# Nanobody mutations at the interface with a DUF971 protein

The target is a DUF971 domain-containing protein from a Dehalococcoidia bacterium.

Target sequence: MPHDNTISAIALNDGAVTITWADDTVSTLSAQYLRVNCACAECVEEWTNRKLLDPATVPTNLQAEDYLMVGKYAVQFLWSDGHYTGIYPFDMLRSLVDRQAASG

Starting nanobody, numbered sequentially along the chain: DVQLVESGGGLVQPGGSLRLSCAYSGSVSKIKIIDWYRQAPGKERELVAGIRRLRRYGADSTNYADSVKGRFTISRDSAKNTVYLQMNSLKPEDTAVYYCNAVAMGRRGIEPYWGQGTQVTVSS

The two are predicted to dock like this:
């Protein structure tokens, strides 16, 4: 299937990340939720996929302090706890939006 | 790019003090975090202390490893582009090479930069 998960803009809000998709739809993700779901090698064990990050250690007042687009396919965030190694592909961000909506 | 130069290491008696300096240069405005790490022979490198510029409040945020809390203080002099690690009440267990690390907003990603290290030896 063609990918339609291109992101045209990202805004960093108080405790949240707002995504504008290429079709002009808008999604909002909590920063804590994004941080808890980081999939980098420090947060998820590569061999077993076991979660290395203890979610309880992520503050509820976590902020996204800055971000960079990685190529045309992913976003990297700098978190207020100093964590920066997570790369979030656009498809992953879409999945996280869908999961957040399903749980609410 | 970012360059980091550590200085201030040396030999000191137990209970003594040292101040390490990390002079940073290059793309200074891109730097978000400066940390001190250390590595003793035969051990893994460990975070000692860090200083972060939180944009929302304009103030630096500091953090410390439990093993150094109350003895070490990290500080920054932005006029001199230098971060300091004041190390008091030094113990033989503090013997290590101390490395300065910067995390900066690079063109292709958020990137770490490392200094060459400075030796601290605590021995009677």
């Amino acid at each position: 299937m063609p990918h339609d998960n291109t992101i045209s803009a990202i805004a960093l809000n108080d405790g949240a990340v707002t995504i504008t998709w290429a079709d002009d739809t808008v999604s909002t993700l909590s920063a804590q939720y994004l941080r808890v779901n980081c999939a980098c090698a420090e947060c998820v064990e590569e061999w077993t996929n076991r979660k290395l990050l203890d979610p309880a250690t992520v503050p509820t007042n976590l902020q996204a302090e800055d971000y960079l687009m990685v190529g045309k396919y992913a976003v990297q965030f700098l978190w207020s706890d100093g964590h920066y190694t997570g790369i979030y592909p656009f498809d992953m961000l879409r999945s996280l939006v869908d999961r957040q909506a399903a749980s609410g | 790019d970012v360059q980091l130069v550590e200085s201030g290491g040396g030999l000191v008696q137990p209970g003594g003090s040292l101040r390490l300096s990390c002079a940073y240069s290059g793309s200074v405005s891109k730097i978000k975090i400066i940390d001190w790490y250390r590595q003793a022979p035969g051990k893994e490198r460990e975070l000692v202390a860090g200083i972060r510029r939180l944009r929302r409040y304009g103030a630096d945020s500091t953090n410390y490893a439990d093993s150094v809390k109350g003895r070490f203080t990290i500080s920054r002099d932005s006029a001199k582009n230098t971060v300091y690690l004041q190390m008091n009440s030094l113990k033989p267990e503090d013997t290590a090479v101390y490395y300065c690390n910067a995390v900066a907003m690079g063109r292709r990603g958020i990137e770490p930069y490392w200094g060459q290290g400075t030796q601290v030896t605590v021995s009677s």

All structures and outcomes here come from computation rather than experiment.

## CDR1 and the target's D66

The first mutant is K32H/G106K. Binder K32 forms a salt bridge with target D66 and rests against L78, while G106 in CDR3 grazes target L68. Introducing the pair is predicted to lower binding sharply. No reliable binding arrangement emerges, and the two mutations' effects cannot be separated.

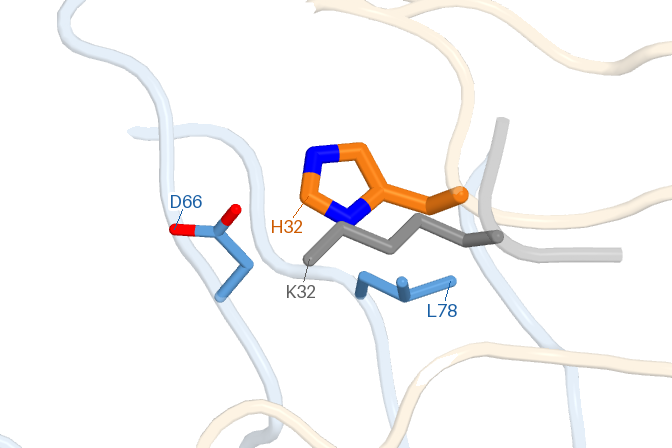
K32H near target D66 and L78, with the old side chain gray, the new one orange and target residues blue. The close-ups each come from a single predicted structure, whose polar contacts are dashed; the discussion ignores those that don't recur across predictions.

K32V changes only the lysine that meets target D66 and L78. According to the prediction, it makes the binder far worse at holding the target. The mutant cannot be placed with confidence. Valine is short and uncharged, so lysine's reach and charge probably matter.

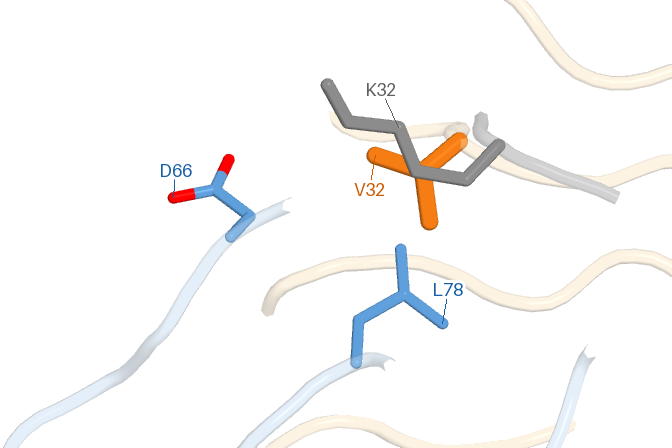
K32V near target D66 and L78.

## CDR2 and the target's loops

R52Y replaces an arginine that hydrogen-bonds to the backbone of target D81. With it in place, the modelled binder plausibly binds far worse. No dependable complex results, perhaps because a rigid ring cannot reproduce arginine's hydrogen-bond geometry.

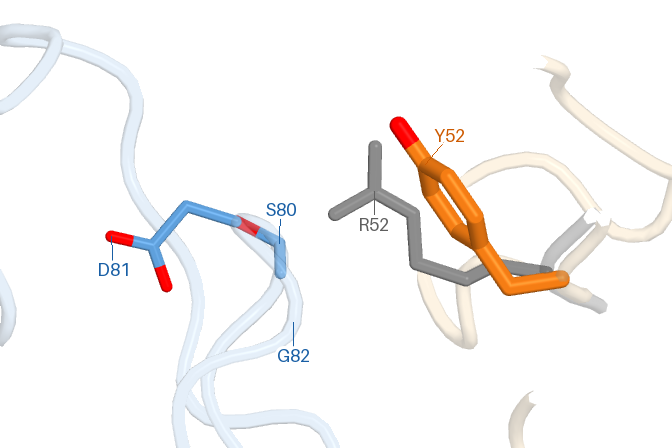
R52Y laid onto the earlier design's pose, with target S80, D81 and G82.

R52Y/P112R pairs that mutation with one at a CDR3 proline lightly touching target Y84. If both are introduced, the predicted verdict is severe impairment. The pose is again uncertain, so P112R offers no apparent rescue.

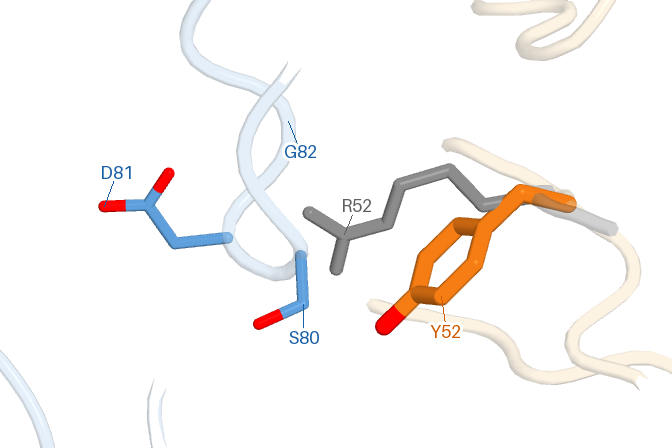
R52Y from the double mutant, laid onto the earlier pose beside target S80, D81 and G82.

R56L alters an arginine that only brushes target D14 and E65. This mutant's computed binding is stronger than that of the starting design, and it becomes the incumbent. L56 lies against target D14 and Q63, and binder R55 gains hydrogen bonds to the backbone of target L12 and N13. The compact leucine may seat the loop more closely, letting its neighbour engage.

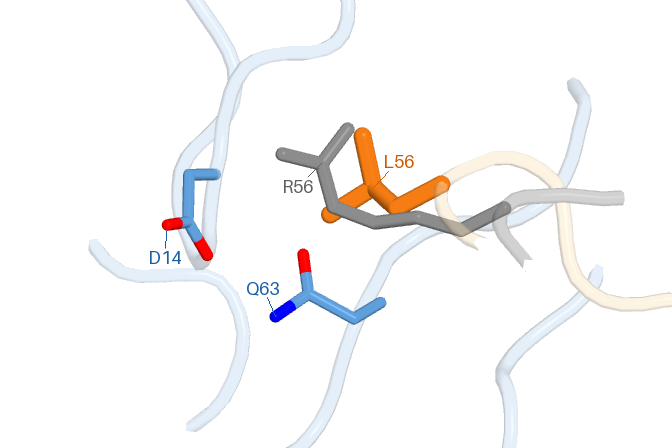
R56L near target D14 and Q63.

Y57L changes a tyrosine with no steady target contact. In terms of predicted binding, it is an improvement over the incumbent and is kept alongside R56L. L57 also lacks a steady contact, but binder L54 now rests on target S80, suggesting an indirect effect on loop shape.

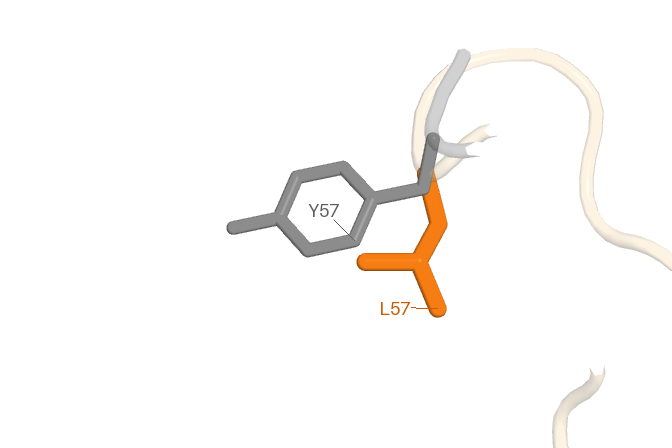
Y57L, with no target residue close enough to draw.

## CDR3 near the target's L68 and Y84

V28T/G106T changes a CDR1 valine without lasting target contact and the glycine that grazes target L68. Introducing both is expected to lower binding greatly. The complex is too uncertain to show which mutation is responsible.

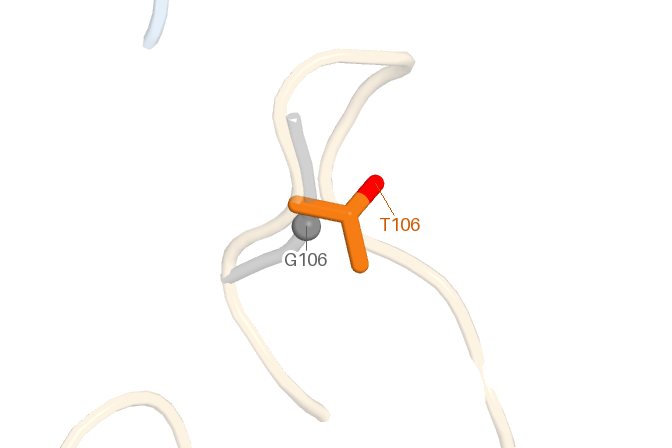
G106T from the double mutant, with no target residue close enough to draw.

P112D replaces a proline that, in the incumbent, sits against target Y84. The prediction is that it makes the binder much worse at holding the target. No trustworthy pose remains. Aspartate probably suits the aromatic surface poorly, and it also removes proline's backbone restraint.

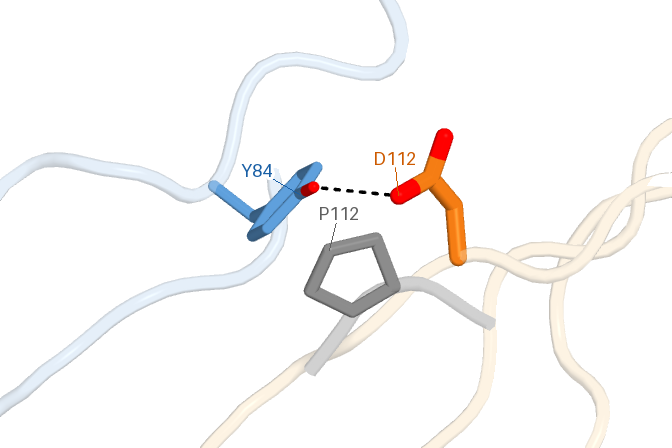
P112D near target Y84.

G106T alone tests the glycine beside target L68. With threonine in place, the modelled binder plausibly binds far worse, even without V28T. T106 still only skims L68, while binder L54 loses its contact with target S80. The local contacts explain little, but the loop may need glycine's conformational freedom.

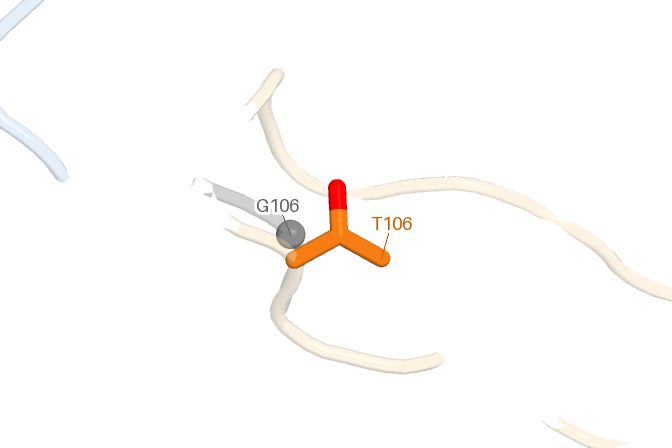
G106T, with no target residue close enough to draw.

## CDR2 and CDR3 along the target's strands

L54N replaces a leucine lying against target E65 and S80. If it is introduced, the computed verdict is impairment. N54 keeps only a marginal contact with E65, so losing the hold on S80 is a likely cost.

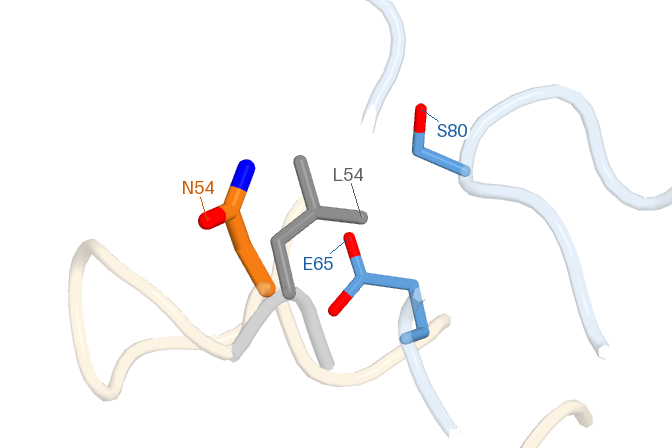
L54N near target E65 and S80.

I110M changes a CDR3 residue that nestles among target L68, Q76, L78 and Y84 and makes a backbone hydrogen bond to Q76. The mutant's predicted binding is far weaker than the incumbent's. Its placement is unreliable, suggesting that this patch needs isoleucine's branched shape as well as its hydrophobicity.

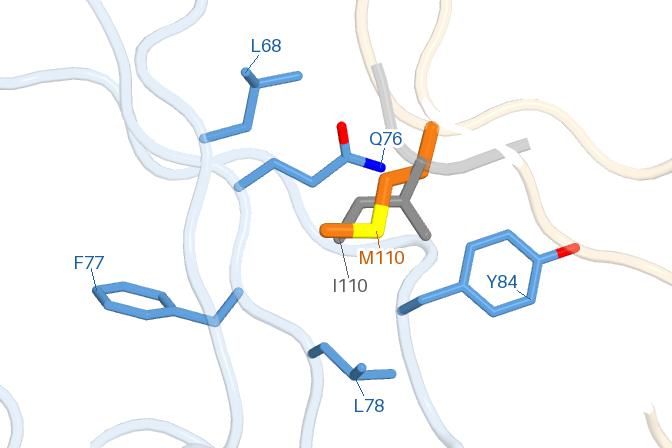
I110M among target L68, Q76, F77, L78 and Y84.

V28T/L54K alters the noncontacting CDR1 valine and the leucine on target E65 and S80. In terms of predicted binding, it is a large step backward. T28 makes no steady contact, while K54 forms a salt bridge with target E65. Binder I33 shifts from target G82 to L78, and binder R52 meets E65. Binder R55 gains a salt bridge with target D66 but loses its bonds to the L12 and N13 backbone. The new charge pairs apparently fail to offset the lost contacts, though neither mutation is isolated.

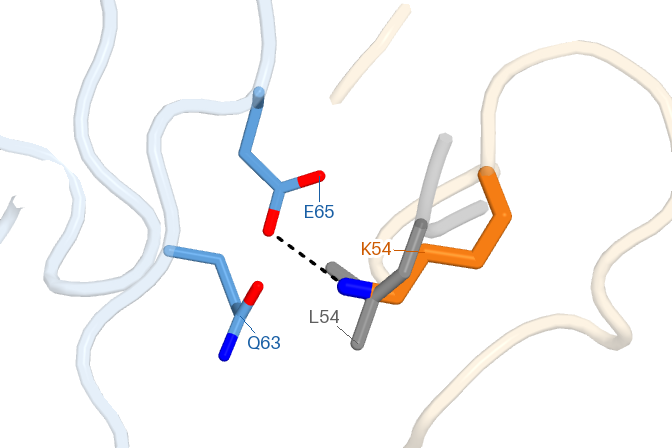
L54K near target Q63 and E65, with the old binder laid onto the new pose.

R52Y returns on the R56L/Y57L incumbent, where the arginine still bonds to the backbone of target D81. Introducing it is predicted to lower binding steeply. Again no credible pose emerges, suggesting that the altered loop still depends on this bond.

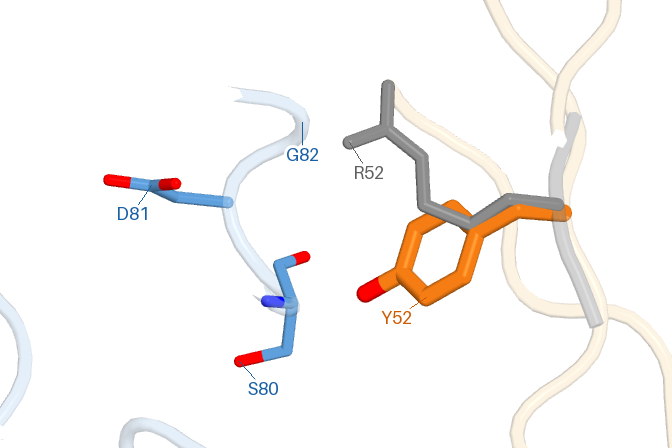
R52Y laid onto the earlier design's pose, beside target S80, D81 and G82.

M105H replaces a CDR3 methionine stretched across target D66, Y67 and L68. According to the prediction, it makes the binder far worse at holding the target. New contacts cannot be assigned reliably. A polar ring probably follows this strand less well than a flexible, nonpolar chain.

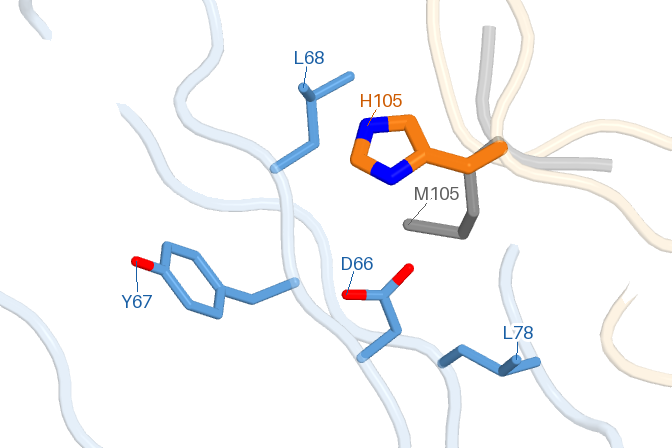
M105H near target D66, Y67, L68 and L78.

R55E changes an arginine that hydrogen-bonds to the backbone of target L12, N13 and A64, leans on L12, and bonds through its own backbone to E65. With glutamate in place, the modelled binder plausibly binds much worse. No convincing complex results, probably because glutamate cannot donate hydrogen bonds to backbone carbonyls and brings negative charge near target E65.

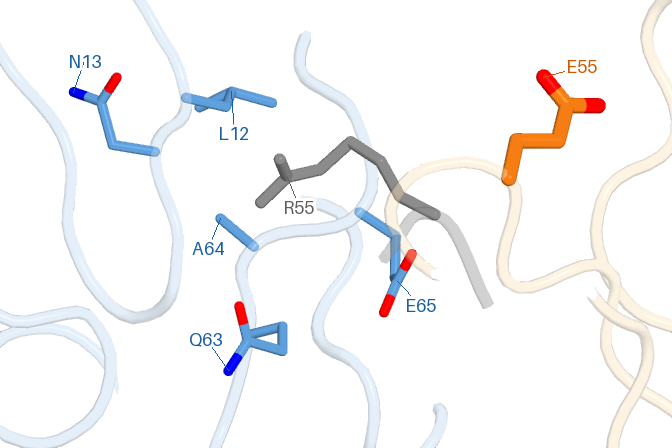
R55E near target L12, N13, Q63, A64 and E65.

R53Y/L54K replaces an arginine grazing target E65 and the leucine against target E65 and S80. If both are introduced, the predicted verdict is improvement, and this mutant becomes the incumbent. Y53 still only brushes E65, K54 hydrogen-bonds to the S80 backbone, and binder R55 now also rests against E65. Unlike V28T/L54K, this pair preserves both the S80 contact and R55's hydrogen bonds, which may explain the difference. Neither mutation can be credited alone.

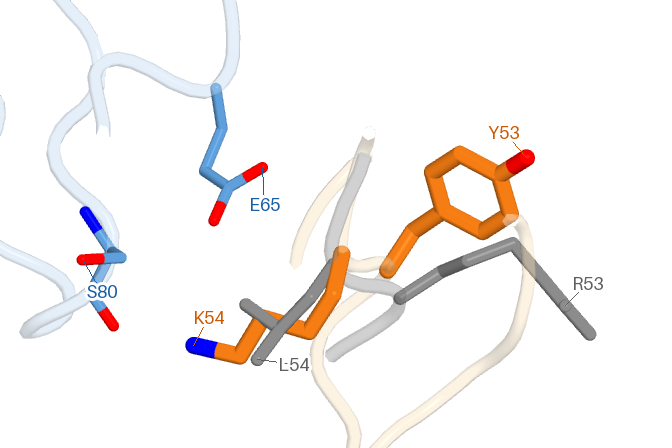
R53Y/L54K near target E65 and S80.

G106R/G109A changes two CDR3 glycines that lightly touch target L68, with G109 also skimming target Q76. This mutant's computed binding is far weaker than the incumbent's. Its pose is unresolved. Added side chains may crowd or distort the loop, though their separate effects are unknown.

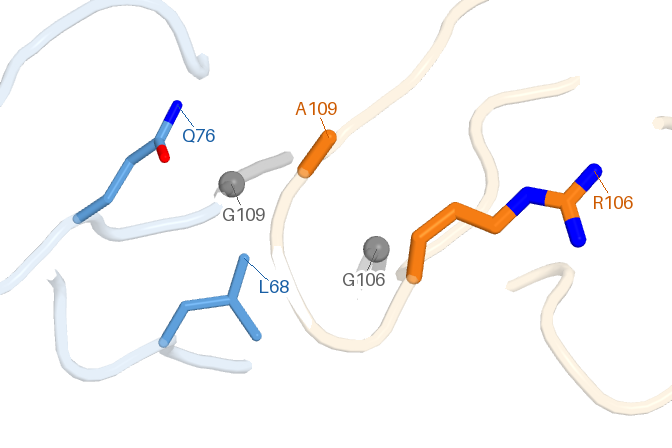
G106R/G109A near target L68 and Q76.

## The whole interface

The best design carries R53Y/L54K/R56L/Y57L, all in CDR2. It is predicted to bind far better than the starting nanobody, and its interface is modelled with confidence.

Final sequence: DVQLVESGGGLVQPGGSLRLSCAYSGSVSKIKIIDWYRQAPGKERELVAGIRYKRLLGADSTNYADSVKGRFTISRDSAKNTVYLQMNSLKPEDTAVYYCNAVAMGRRGIEPYWGQGTQVTVSS

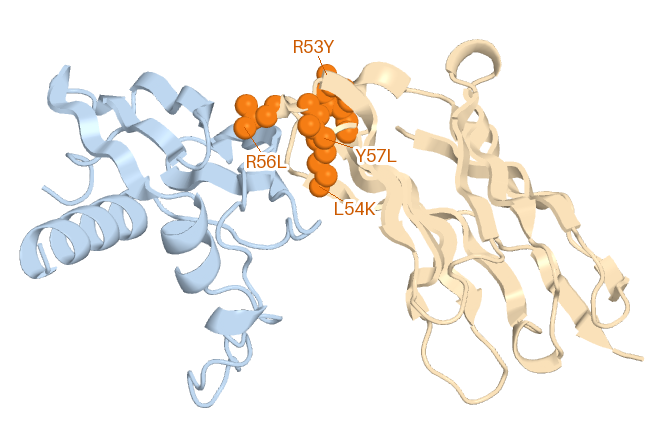
The final complex, with the target pale blue, the binder pale orange and side chains that differ from the start as orange spheres.

The predictions favor a nonpolar CDR3 surface over target L68, L78 and Y84, built from flexible M105 and branched I110, with V103 and P112 against Y84. In CDR1 they favor a long, positive side chain at 32 for target D66, while binder I33 rests on target G82.

In CDR2 they favor hydrogen-bond donors that reach the target's backbone: R52 for target D81, and R55 for target L12, N13 and A64. Leucines suit binder positions 56 and 57. Position 54 fares best when it engages target S80, either as leucine or as lysine accompanied by Y53.

The predictions disfavor tyrosine at binder position 52, acidic residues at 55 or 112, histidine at 105, methionine at 110 and replacement of G106. They also argue against gaining salt bridges at the expense of hydrogen bonds to the target's backbone.